The site on this ketosteroid isomerase-related protein from the Terrabacteria group posed a mixed chemical problem. A binder had to cover aromatic and aliphatic side chains with an aspartate among them, while also meeting the polar groups of a neighbouring helix and strand. All structures and binding outcomes described here were computed, not measured.

Target sequence: MTKNQEFFQKVNEAFASGDVDFLMENLAEDIQWEMVGNQKIQGKESVMEMLEPMRGVTLKDYVTNNIITHGNVAVIEGKMTVPDDGKDKTYAFCDIYKLHKFKNGKIKELTAFLIEVDEA

Starting nanobody: EVQLVESGGGVVQPGGSLRLSCAASGFFFGGYTMSWVRQAPGKGPEWVSSIFPGGLTKLYADSVKGRFTISRDNSKNTLYLQMNSLRPEDTALYYCARDRLIYMRMKSDVSSQGTLVTVSS

A model of the two together, with the target as the first chain:
Amino acid sequence: MTKNQEFFQKVNEAFASGDVDFLMENLAEDIQWEMVGNQKIQGKESVMEMLEPMRGVTLKDYVTNNIITHGNVAVIEGKMTVPDDGKDKTYAFCDIYKLHKFKNGKIKELTAFLIEVDEA
Amino acid sequence: EVQLVESGGGVVQPGGSLRLSCAASGFFFGGYTMSWVRQAPGKGPEWVSSIFPGGLTKLYADSVKGRFTISRDNSKNTLYLQMNSLRPEDTALYYCARDRLIYMRMKSDVSSQGTLVTVSS
């Protein structure tokens, strides 16, 4: 795995475990976070306000299928299972990240696609 | 028991104003994103506005931006929607929802039953 691929694996693990501190450390101040078909959030302070309640919340059956990196851009796709209303629901995700610079960059843009699918 | 109970709907003429309230109980209100959603007759649900737990971040659909103001009072466990410059196309059943972030998606896990807002001359 490249260094950026290792970094994005850690980013996904932080989401899966609710590691808000790691996430916030690695966001640009002017981050744009789009949850496609849902919400669009601008700025690190707004993202922090959104993420704090998920601290320590863990995801079930989290699977990363592919991490694709090119320059300052990454795409991560996979599946996960989330407990919802007393049953588990499976989602496919495909998330596009842009760093503000290639080396040791912070996430400046995040475009997230999340689709409910049949159980895996 | 988690409950959301809304009030403040009614009939108003175009250009008028209404203020909706949503009283929350049975959970830590200050820890959740809250939303208003509307459903016009014969249409699907349409997101209107959201407010984050601290009350700092407020989001609006383009169709209501500049006319509607979302707010919350965490000490009273109450969510509000001030609706100004109302138009006939704002006619809908309005309900409040509690949202949480599931991975990278905000999802409503509790909703109120709704209060009807009718804008007509």

Numbering is sequential along each chain, with no antibody scheme applied. In the starting model, binder residues 52 to 57, around CDR2, lay against the target helix bearing Ser46 and Glu49. In CDR3, binder Tyr103 and Met104 reached target Phe15 and Asp95. Each round mutated the running best, initially this design.

Round 1 combined L59Y and M104W, and predicted binding deteriorated sharply. Binder Leu59 had rested on target Gln39 and Ile41, and binder Met104 had fitted among target Phe15, Trp33, Asp95, Leu110 and Ala112. The variant could not be placed reliably. Crowding by the larger rings was plausible, but neither mutation could be blamed alone.

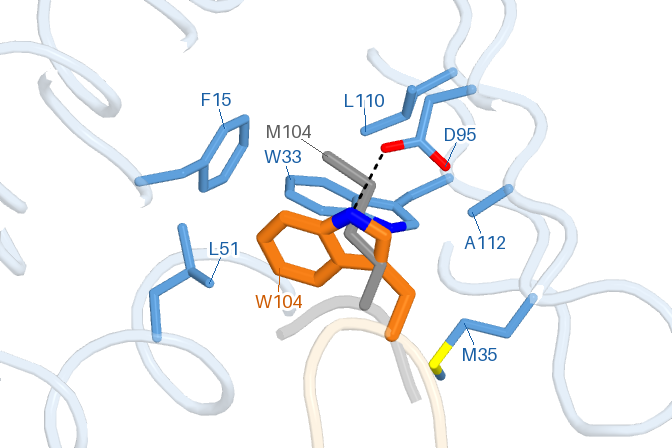
M104W near target Phe15, Trp33 and Asp95, with the old side chain gray, the new one orange and target residues blue. Throughout, dashed lines are the polar contacts of just the one model drawn; a bond that most other predictions lack is treated as absent in the text.

In round 2, R100T with Y103W was expected to leave the complex about as stable as before. Binder Arg100 had only grazed target Pro83, and threonine found no lasting partner. The tryptophan kept the tyrosine's hydrogen bond to target Asp95 and its hydrophobic neighbours, adding target Asn12 and Ala16. The wider contact brought no net gain.

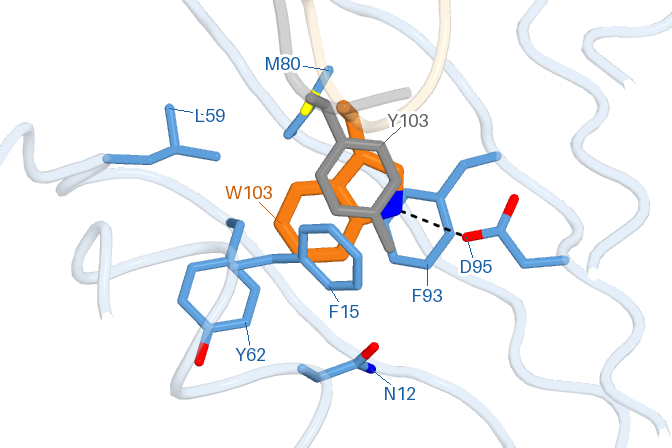
Y103W among target Asn12, Phe15, Tyr62, Phe93 and Asp95.

Modelling P53H with M106T in round 3 suggested essentially unchanged binding. Binder His53 hydrogen-bonded to the backbone of target Glu49, which the proline had scarcely reached. Binder Thr106 gave up the methionine's packing against target Met35 and its backbone hydrogen bond to target Asn38. Gain and loss may have cancelled.

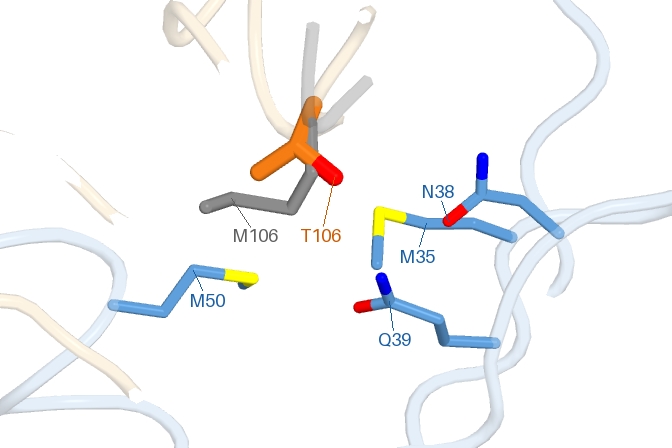
M106T beside target Met35, Asn38, Gln39 and Met50.

Round 4 paired T57Q with K107R, and the computed interface was far worse than that of the running best. Binder Thr57 had hydrogen-bonded to target Ser46 and Glu49, while binder Lys107 had formed a salt bridge with target Asp84. No dependable arrangement emerged for the variant. Glutamine may have been too long to replace the threonine's bonds, though the pairing left the cause open.

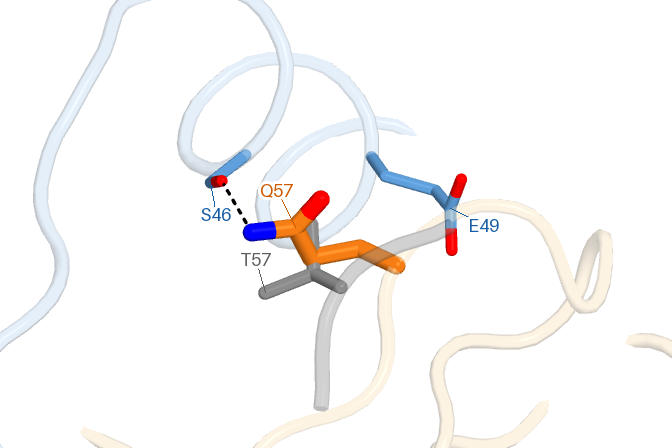
T57Q next to target Ser46 and Glu49.

Y103G, in round 5, was predicted to outperform the running best and was carried forward. The tyrosine had contacted target Phe15, Leu59, Tyr62, Met80 and Phe93 and hydrogen-bonded to Asp95, whereas glycine merely brushed Met80. Binder Ile102, however, gained target Met80 and Leu114, and binder Phe52 gained target Ser46. Removing the ring may have let the loop and its neighbours settle more comfortably.

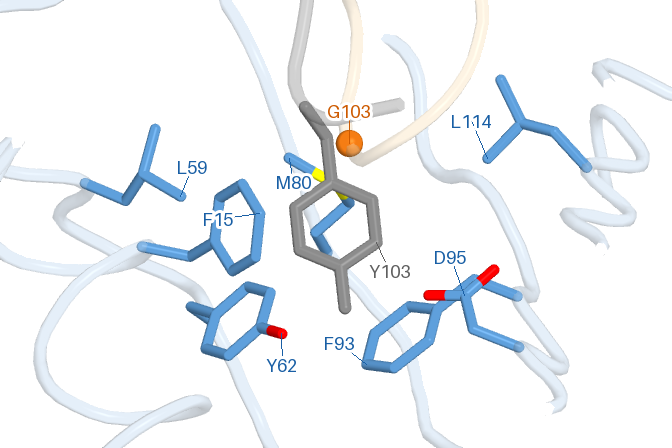
Y103G among target Phe15, Tyr62, Met80, Phe93 and Asp95.

With P53N and G54Y in round 6, predicted binding held steady. Binder Asn53 leaned on target Pro53 instead of Glu49. Binder Tyr54 retained the backbone hydrogen bond to target Glu49 and lay against that residue and target Glu52. Packing lost elsewhere, at target Ser46 and Val82, may have offset the addition.

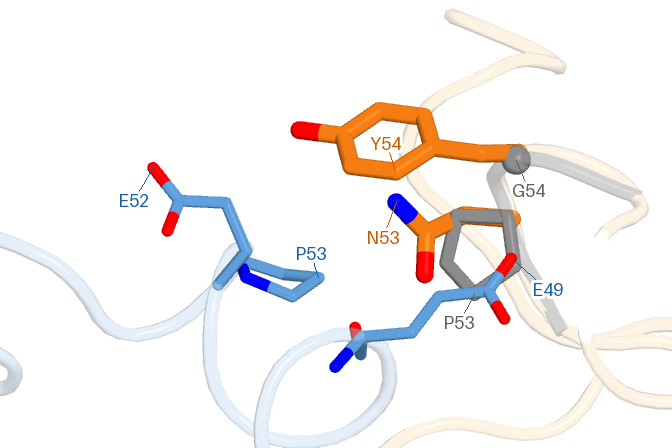
G54Y and P53N beside target Glu49, Glu52 and Pro53.

In round 7, T57Y was expected to weaken the complex greatly. The ring lay against target Glu45, Ser46 and Glu49 but made none of the threonine's hydrogen bonds. Binder Gly55 and Leu56 also lost their backbone bonds to target Glu49. The short threonine, with its hydroxyl near the main chain, probably held the whole turn against the helix.

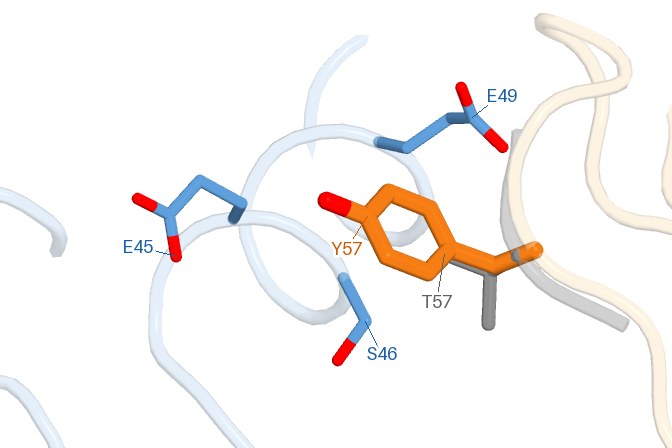
T57Y against target Glu45, Ser46 and Glu49.

Modelling P53A in round 8 suggested little change in binding. The binder's proline had rested on target Glu49, while alanine only skimmed target Glu49 and Pro53. Neither that packing nor the ring's rigidity appeared essential.

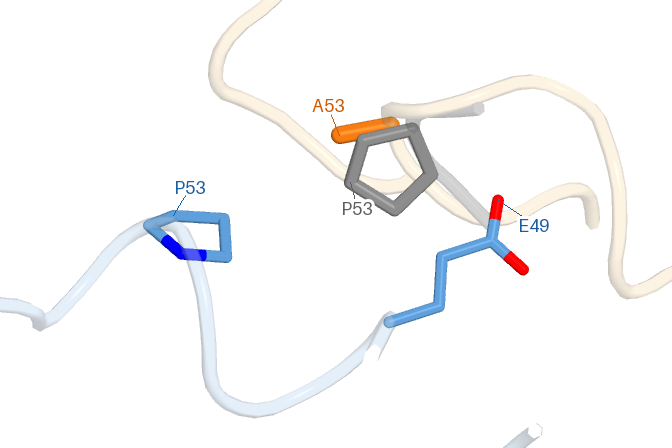
P53A near target Glu49 and Pro53.

Round 9 introduced L101I, and the predicted interface fell far below that of the running best. Binder Leu101 had made only glancing contact with target Met35, Met50, Leu51 and Met54, and isoleucine still grazed Met50 and Met54. These contacts did not explain so large a loss, though branching next to the backbone might have disturbed the loop.

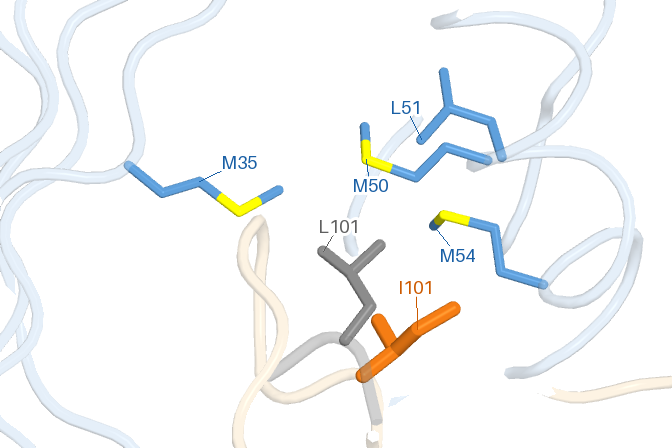
L101I near target Met35, Met50, Leu51 and Met54.

I102L, in round 10, was predicted to underperform the running best. Binder Ile102 had nestled among target Met80, Val82, Tyr91 and Leu114, of which leucine retained only Val82 and Tyr91. Since the two side chains are isomers, shape seemed to matter on this hydrophobic patch.

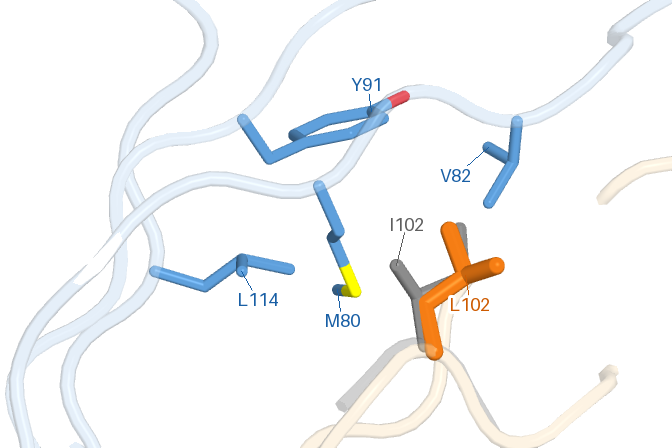
I102L among target Met80, Val82, Tyr91 and Leu114.

Round 11 combined L56R and I102N, and computed binding dropped steeply. Binder Arg56 kept the backbone bond to target Glu49 and added a salt bridge to target Glu45. Binder Asn102, however, held only target Val82 among the isoleucine's partners. A polar amide on a greasy surface was the likelier cause, although it was not tested alone.

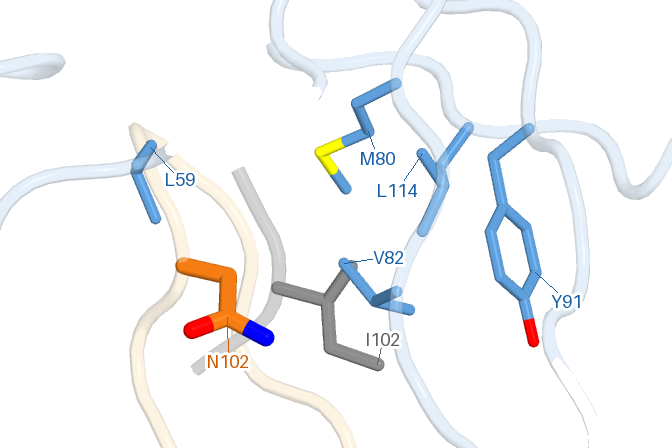
I102N among target Met80, Val82, Tyr91 and Leu114.

In round 12, G54N was expected to weaken the complex. Asparagine preserved the glycine's backbone bond to target Glu49 and added packing and another hydrogen bond there, so the contacts did not account for the result. Nor was bulk an obvious cause, since tyrosine had been tolerated here alongside P53N.

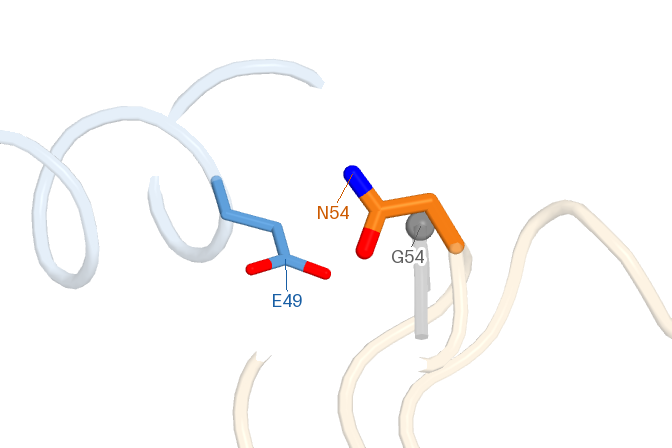
G54N beside target Glu49.

Modelling L56H in round 13 suggested about the same binding. Like leucine, histidine lay against target Glu49 and bonded to it through the main chain, an interaction that needs no particular side chain.

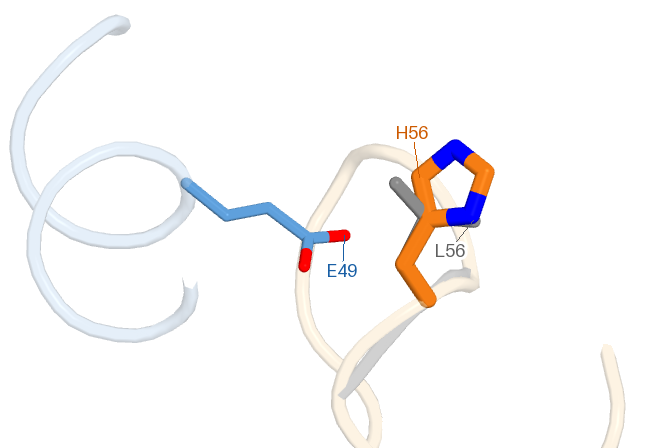
L56H beside target Glu49.

Round 14 tried L56F, and the computed interface was roughly equal to that of the running best. Phenylalanine kept the same packing and backbone bond with target Glu49, reinforcing the inference that binder position 56 worked mainly through its backbone.

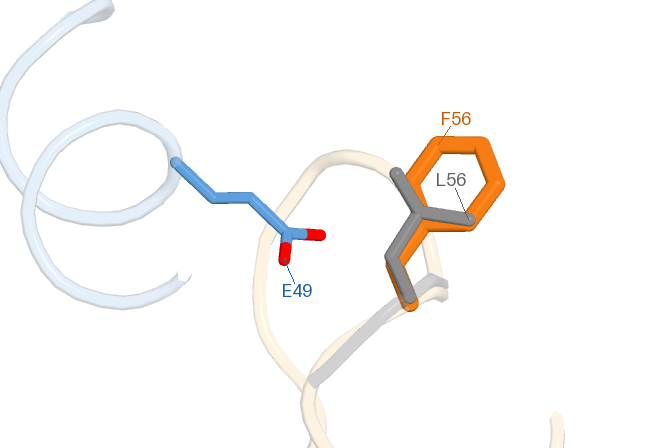
L56F beside target Glu49.

R105F with M106T, in round 15, was predicted to match the running best. Binder Phe105 covered target Met35, Ala112, Phe113 and Leu114 as arginine had, trading a hydrogen bond to the backbone of target Val36 for packing on Val36 and Asn38. Binder Thr106 kept target Met35 and the backbone bond to Asn38 but lost Met50. A charge at binder position 105 appeared dispensable.

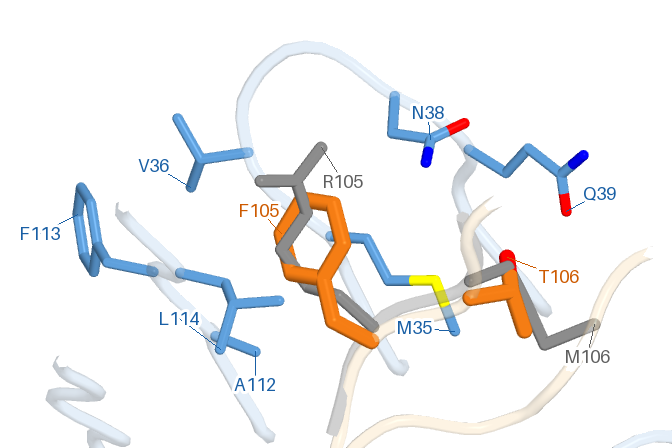
R105F and M106T near target Met35, Val36, Asn38, Phe113 and Leu114.

With M106L and K107R in round 16, predicted binding improved, and both mutations were carried forward. Binder Leu106 retained the methionine's contacts with target Met35 and Met50, though not its backbone bond to Asn38. Binder Arg107 lay against target Leu114, whereas lysine had touched target Tyr91. The less flexible leucine or the arginine's new contact could have helped, but their effects were not separated.

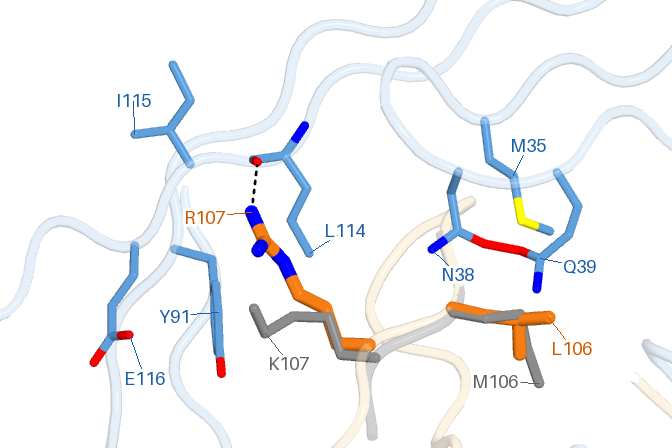
K107R and M106L near target Met35, Asn38, Tyr91 and Leu114.

In round 17, S50R with R105I was expected to strengthen the complex, and both joined the running best. Binder Arg50 hydrogen-bonded to target Gln39, as serine had. Binder Ile105 gave up the bond to the backbone of target Val36 but added Ala112 and Phe113 to its contacts with Met35 and Leu114. Binder Met104 regained target Ala112, and binder Leu106 formed the backbone bond to target Asn38. A compact hydrophobe plausibly suited these strands, although the credit belonged to the pair.

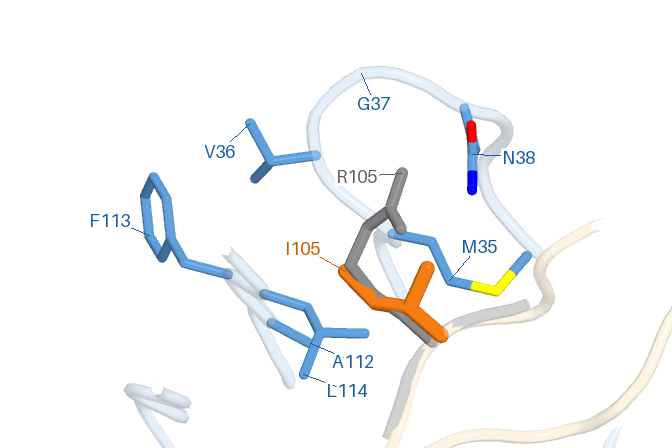
R105I among target Met35, Val36, Ala112, Phe113 and Leu114.

Modelling F52Y with G55N in round 18 suggested much poorer binding. Binder Phe52 had touched target Ile41, Ser46, Glu49 and Met50, while tyrosine kept only Ile41 and Glu49. Binder residues 55 and 56 both lost their backbone bonds to target Glu49. Either the added hydroxyl or the loss of glycine's flexibility could have displaced the turn.

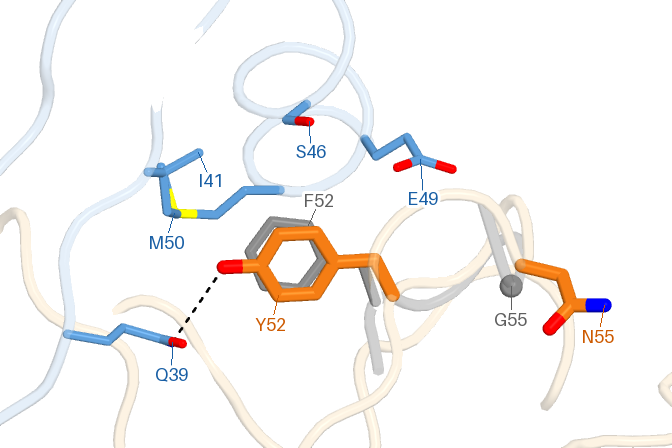
F52Y and G55N near target Ile41, Ser46, Glu49 and Met50.

The best design overall came from round 17 and carried S50R, Y103G, R105I, M106L and K107R. Its predicted binding ranked far above that of the start, and its interface was modelled with confidence.

Final sequence: EVQLVESGGGVVQPGGSLRLSCAASGFFFGGYTMSWVRQAPGKGPEWVSRIFPGGLTKLYADSVKGRFTISRDNSKNTLYLQMNSLRPEDTALYYCARDRLIGMILRSDVSSQGTLVTVSS

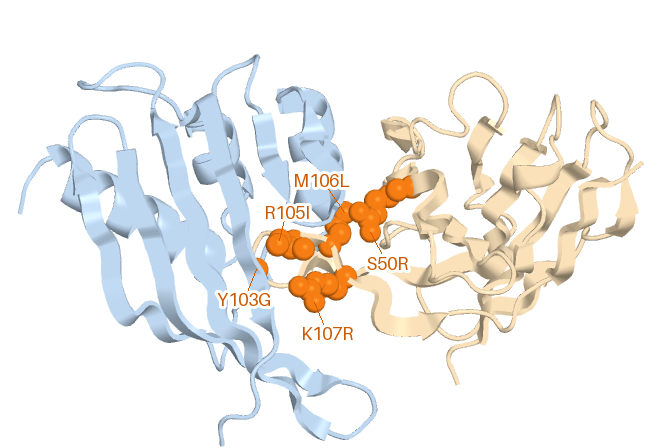
The final complex, with the target pale blue, the binder pale orange and side chains that differ from the start as orange spheres.

The predictions favored a binder anchored in two places. At the target helix, they favored backbone hydrogen bonds from binder residues 54 to 57 to target Glu49, with binder Phe52 packing alongside, glycines at 54 and 55, and a short hydroxyl side chain, Thr57, bonding to target Ser46 and Glu49. On the hydrophobic surface, they favored nonaromatic, nonpolar side chains at binder Ile102, Met104, Ile105 and Leu106, with glycine rather than a ring at 103. Binder Arg50 and Arg107 reached target Gln39 and Leu114, though each arrived as half of a pair.

Binder positions 53 and 56 tolerated variety. The mutations to avoid, by prediction, were T57Y and L101I above all, then I102L and G54N. The pairs containing M104W, T57Q, I102N or F52Y also fared very poorly, with individual blame unresolved. Overall, the models appeared to reward close fit and an intact hydrogen-bonded turn more than added bulk or extra contacts.